Biochemist: The target is a class I SAM-dependent methyltransferase from Legionella: MRNHYMSMYDMRQFFKTYFSSASEKSILVKLLDKRFHPPSHTANILDLGCHDGALMKNIVNAYAKRLPEKLVITGVDPSLQAIKEYAKADFPIPVQTNTFAGTAEDYFDVCTDHFDWIFASQCLYWSPDLPKIIKQIHETGDSALIVIRGCHGIYEIQSQFRHYIGNHLEKFYTDKEVEMALRTQKILFQKESLSTSIRLPDKDSIELKWLILFFLQMEEESLGDKIFCEVRDWITSRTSGSIHHEVHFFWLGNAILQGITI

The starting binder is a nanobody, numbered sequentially: QVQLQESGGGLVQAGGSLRLSCAASGRISLILFTGWYRQAPGKERELVATIFWFGKTDYADSVRGRFTIARDNAKNTVYLQMNSLNPEDTAVYYCNADIILAGSGELLEYWGQGTQVTVSS

Backbone model:
Amino acid sequence: MRNHYMSMYDMRQFFKTYFSSASEKSILVKLLDKRFHPPSHTANILDLGCHDGALMKNIVNAYAKRLPEKLVITGVDPSLQAIKEYAKADFPIPVQTNTFAGTAEDYFDVCTDHFDWIFASQCLYWSPDLPKIIKQIHETGDSALIVIRGCHGIYEIQSQFRHYIGNHLEKFYTDKEVEMALRTQKILFQKESLSTSIRLPDKDSIELKWLILFFLQMEEESLGDKIFCEVRDWITSRTSGSIHHEVHFFWLGNAILQGITI
Amino acid sequence: QVQLQESGGGLVQAGGSLRLSCAASGRISLILFTGWYRQAPGKERELVATIFWFGKTDYADSVRGRFTIARDNAKNTVYLQMNSLNPEDTAVYYCNADIILAGSGELLEYWGQGTQVTVSS
């Protein structure tokens, strides 16, 4: 029998490796290749939920030759620290950067501009009025991309075992609510989905125990054999040794490709 | 979207105690890992203490038995209790965390701005 005591470094690297396999960021930039066609003379881009600007820097880096000399980018995020970092962002081409410290809803309450592109990546999860913000995105941008997670994977497990987690697990929207809001308002869109598979550790491994502690947000002393077996057996009954994560891309307006219809 | 804020630093006499706090704000699913680092003038930043969300801890040999790391998950806050302080503990102390964002589920690394601890002889 192998007696294995992993260091804190090994545990940290395990989780970094585990979560990196579910990343959509490089795929998002690639998906833009067929859809991102800014105007040739000027471009006005809105970056909702912009954080420190890492995504927008990746887009501008990848598509610099496609972008016009006059590029205006507006970053919107409720984090003042993130907005300060966004304002300092160093782009590979000249960019006029505007910033707004607030929610997307706060911004649209004062916004009078129109945009060639609106990016709303990972920022609509807790909108107080999802149909309204989606309509505002549609009406204010010639093209738009909304990125949001599906209801499977970790979210599904946490929902199933909510009674062990308590009420601190805040509910949030998924692709289901975004799609419903679009269809109810008769807004045309194309939906693309990235499904990534995350391999589960061996059913009796310490790594699986760490993952279950993470899923339930539990301390090690609280996870008894009964709870562990219950969660493990539920996960393994629904998978073939993997958890599926989905990220959904909603393309609006001029971002919709001809000949592909949903 | 997430910020880390350290507090609790200051000036203390040798043999004294301080408690540092690292509070995380924002929409957080989980603080997966928290580490306290320190950097004395002219030295490289060094790891002092670590904690995972399920309570597993580790310490640098230089602080083992004197420092205790603990967390309050309800407040998204990690504490470093520093006892039996000596002048060699004088440094800027930094909070470092791996945080899983609520909603997206992204794992991102954050650093605090640092808090000065000065131990006088």

Structural biologist: Every structure and every effect on binding described here comes from computation, not measurement.

Biochemist: What does the binder change F33L in CDR1 do?

Structural biologist: Predicted affinity falls relative to the start, which remains our reference, the best design so far. Both side chains contact target R12, but a flat ring probably suits arginine's guanidinium better.

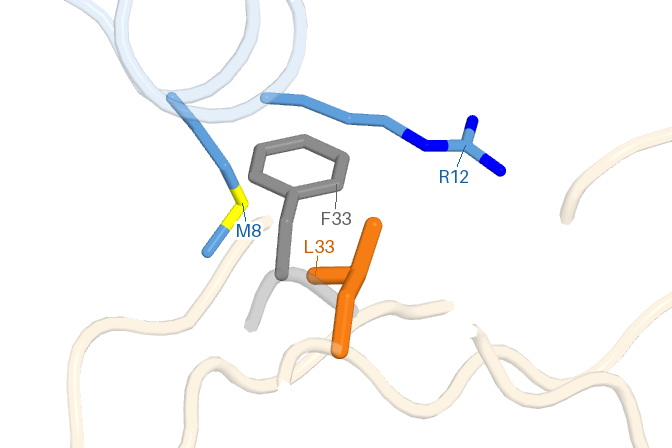
F33L beside target M8 and R12, with the old side chain gray, the new one orange and target residues blue. In every panel, a dashed line is a polar contact in that particular model; the text follows the consensus of the predictions, so the two can differ.

Biochemist: And L30F, in the same loop?

Structural biologist: It is predicted to be neutral, so leucine stays. Phenylalanine keeps the contact with target F214 and reaches Q217, suggesting room for either hydrophobic residue.

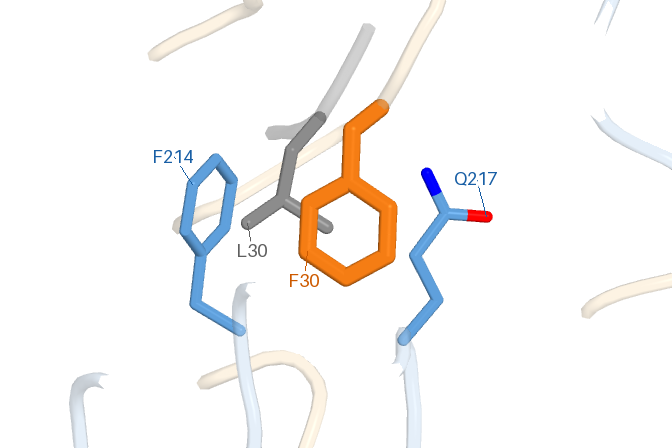
L30F with target F214 and Q217.

Biochemist: What about R27D with L32K, both in CDR1?

Structural biologist: Predicted affinity falls sharply, and the complex cannot be modelled reliably. In the reference, binder R27 rests on target W126 and binder L32 on target F15. Either new charge may suit its aromatic neighbor poorly.

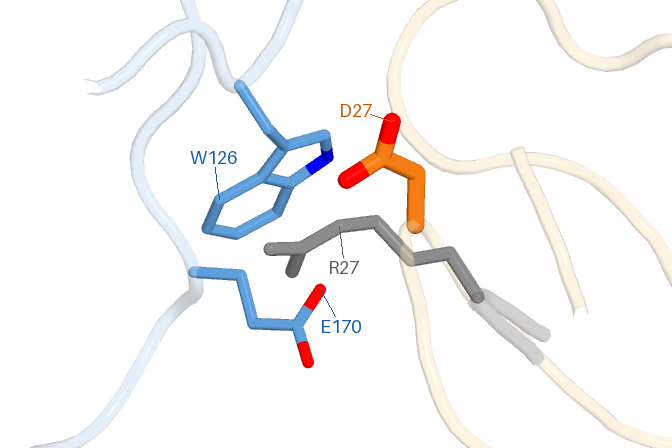
R27D with target W126 and E170.

Biochemist: How does S29T in CDR1 fare with W53F in CDR2?

Structural biologist: The pair is predicted to be beneficial and becomes the reference. Position 29 only grazes target Q217 either way. The smaller ring at 53 keeps target L213 and F214 but gives up F15 and W210, so the contacts don't explain the gain.

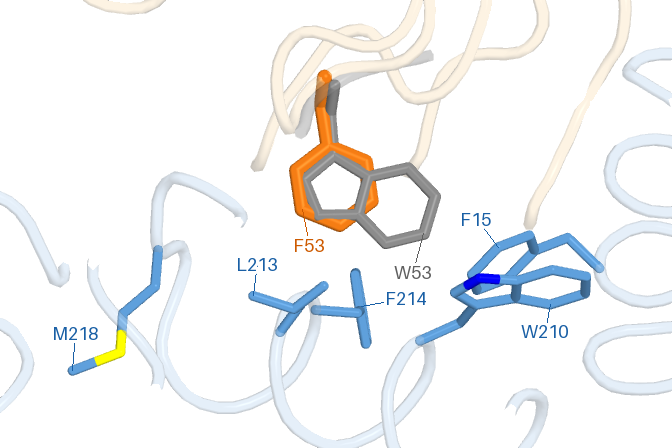
W53F among target F15, W210, L213 and F214.

Biochemist: What happens with R27N plus E109T in CDR3?

Structural biologist: Predicted affinity falls. In the new reference, binder R27 forms a salt bridge with target E170, and binder E109 pairs with target R12 and K16. The uncharged replacements lose these bridges, a plausible cause, though I can't divide the blame.

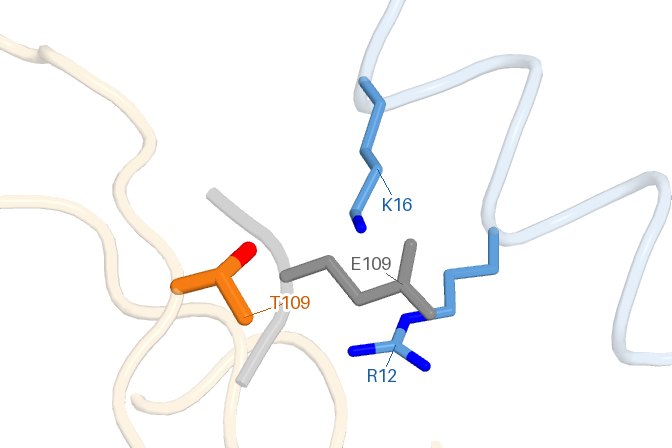
E109T with target R12 and K16.

Biochemist: And D98W in CDR3?

Structural biologist: It is predicted to be strongly deleterious. Tryptophan trades a salt bridge with target R12 for packing against K16. The binder shifts, and its N96 and E109 also lose their bonds to R12, suggesting that the aspartate anchors a polar network.

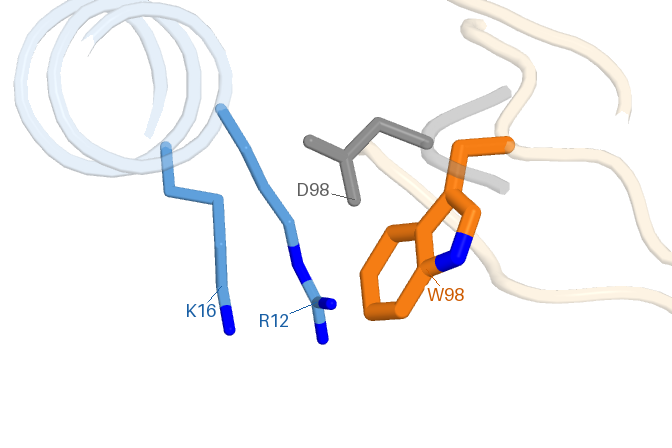
D98W with target R12 and K16.

Biochemist: What does R27Y do with Y110R in CDR3?

Structural biologist: Predicted affinity holds about level, and the reference stands. Tyrosine lies against target H51 instead of W126 and E170, while position 110 has no consistent partner either way. New contacts, including a hydrogen bond from binder S25 to target Q81, may offset the losses.

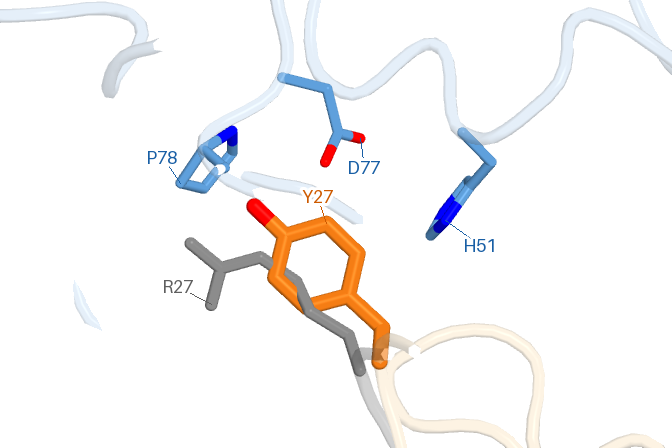
R27Y near target H51, D77 and P78, with the old binder superimposed on the new pose.

Biochemist: How about F52Y with T57Q in CDR2?

Structural biologist: Predicted affinity drops steeply. Binder F52 nestles among target M8, M11, R12 and F15. Tyrosine hydrogen-bonds to M8's backbone but loses R12 and F15, and binder K56 and D58 come away from M8. Position 57 had little contact, so I suspect the hydroxyl, without proof.

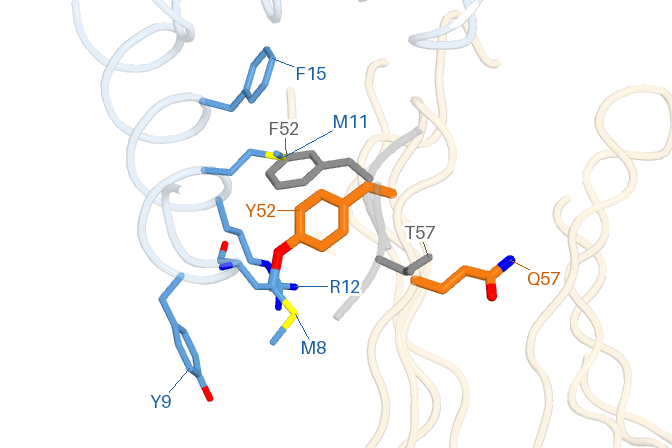
F52Y and T57Q near target M8, M11, R12 and F15.

Biochemist: And F53Y alone?

Structural biologist: That is predicted to be deleterious. The ring leaves target L213 and F214 for Q217, hydrogen-bonding to its backbone. That bond apparently doesn't repay the lost hydrophobic packing.

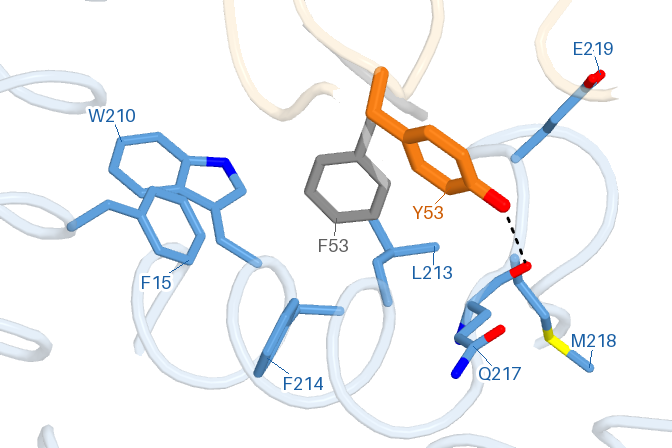
F53Y with target L213, F214 and Q217.

Biochemist: What about I51R and F54V in CDR2, with L107R in CDR3?

Structural biologist: Predicted affinity falls greatly, with no trustworthy binding arrangement. In the reference, binder I51 just brushes target M8, binder F54 fits against target M11, W210 and L213, and binder L107 covers target F15, K16 and F19. Shrinking the ring or placing arginine beside K16 could hurt, but neither is isolated.

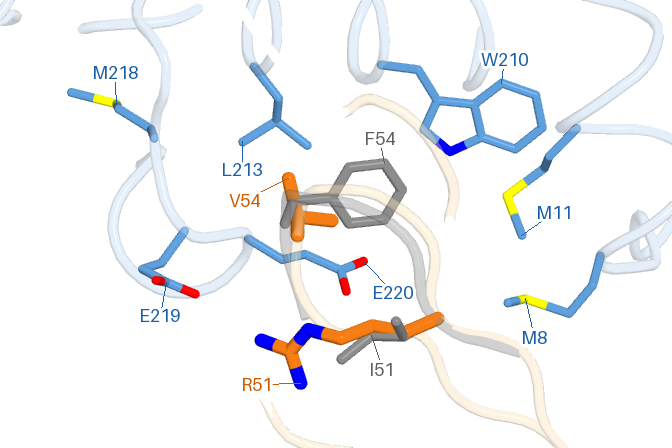
F54V and I51R near target M8, M11, W210 and L213, with the variant overlaid on the earlier pose.

Biochemist: And T29H with L107V?

Structural biologist: Together they are predicted to be highly deleterious. Histidine reaches target W126, while binder R27 loses W126 and E170 as the pose moves. Valine retains target F19 but not F15 or K16, perhaps being too short. Either change could be responsible.

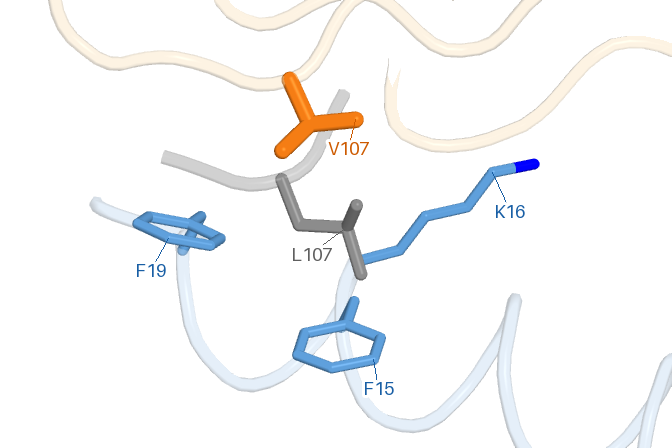
L107V with target F15, K16 and F19.

Biochemist: What comes of I51L, F54I and, in CDR3, S104W?

Structural biologist: Predicted affinity rises, making this candidate the reference. Position 51 still hardly meets target M8. Isoleucine at 54 keeps a backbone hydrogen bond with target E220 but loses M11 and W210. Where serine touched target Q122, tryptophan spreads over I154, F172, F214 and Q217 and hydrogen-bonds to Q158. That largely hydrophobic contact is the likeliest benefit, though the changes come together.

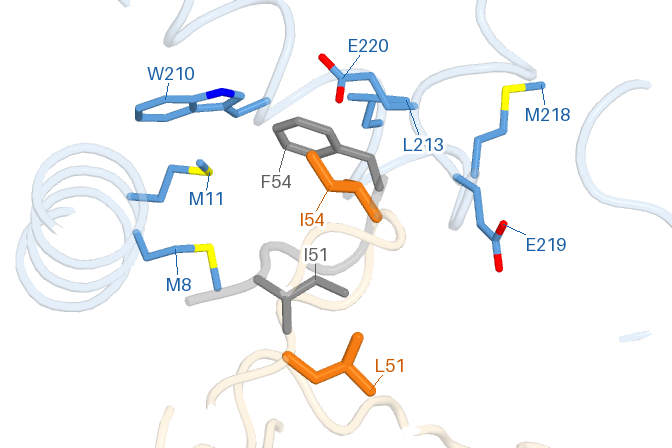
F54I and I51L near target M8, M11, W210, L213 and E220.

Biochemist: How does F52E with F53L compare?

Structural biologist: Predicted affinity falls, and the binder repositions. Leucine keeps the partners binder F53 has in this reference, target F15, L213 and F214. Glutamate hydrogen-bonds to target M8's backbone but loses M11 and F15. As with tyrosine, polarity at 52 looks like the problem, although leucine may contribute.

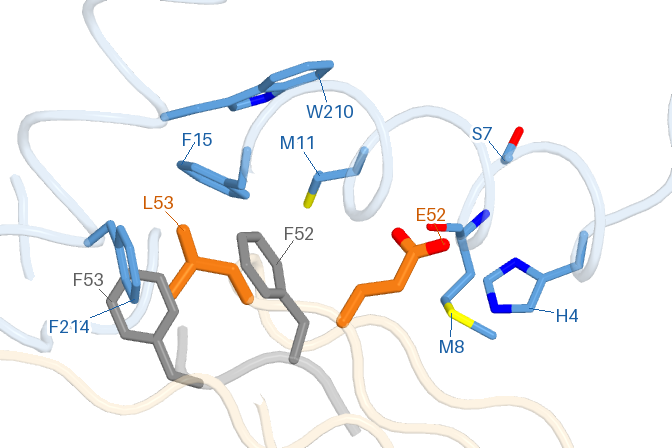
F53L and F52E near target M8, M11, F15 and F214.

Biochemist: And I54F, restoring the original residue?

Structural biologist: It is predicted to be beneficial and joins the reference. The ring regains target M11 and W210 and keeps the E220 backbone bond, probably filling the site better. This suggests the earlier triple change gained despite F54I.

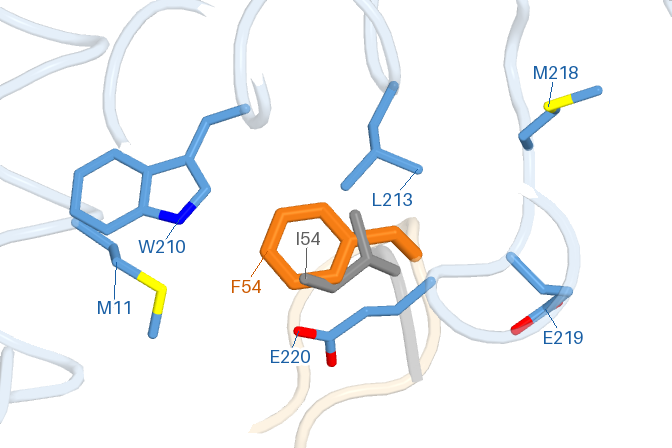
I54F with target M11, W210, L213 and E220.

Biochemist: What about R27E and I28E in CDR1, with G105Y in CDR3?

Structural biologist: Predicted affinity plunges. Glutamate at 27 loses the bridge to target E170 and most contact with W126, while glutamate at 28 brings a like charge close to E170. Tyrosine at 105 adds packing on target R149 and a hydrogen bond to H152's backbone. Repulsion may dominate, but the tyrosine isn't tested alone.

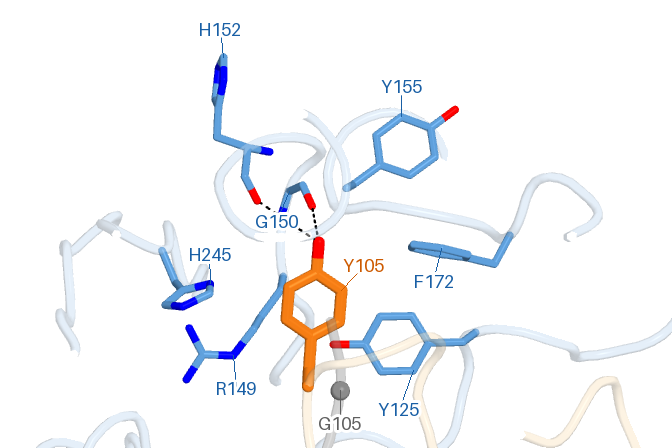
G105Y with target Y125, R149, H152 and F172.

Biochemist: Which design is best overall?

Structural biologist: The one carrying S29T, I51L, W53F and S104W, with F54 restored. Its interface is modelled confidently, and its predicted affinity is far above the start's: QVQLQESGGGLVQAGGSLRLSCAASGRITLILFTGWYRQAPGKERELVATLFFFGKTDYADSVRGRFTIARDNAKNTVYLQMNSLNPEDTAVYYCNADIILAGWGELLEYWGQGTQVTVSS

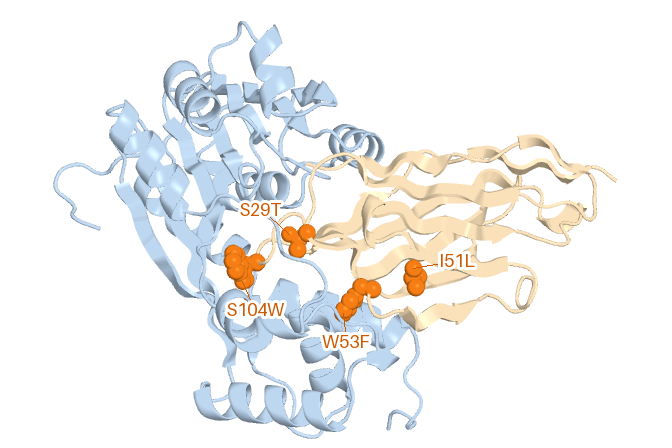
The final complex, target pale blue and binder pale orange, with side chains that differ from the start as orange spheres.

Biochemist: So what does this target want from a binder?

Structural biologist: The predictions favor phenylalanines at binder 52, 53 and 54, against the hydrophobic surface of target M8, M11, F15, W210, L213 and F214. They favor phenylalanine at 33 and aspartate at 98 against target R12. With less certainty, since these changed in groups, they favor glutamate at 109 near R12, leucines at 32 and 107 on target F15, and tryptophan at 104, which ends up against target I154 and Y155. Binder R27 suits target W126 and E170 but may be replaceable, and position 30 accepts leucine or phenylalanine.

They disfavor smaller aliphatic residues at 33 and 54, tryptophan at 98 and a hydroxyl on the ring at 53. Polar groups at 52 and acids near target E170 are probably best avoided too.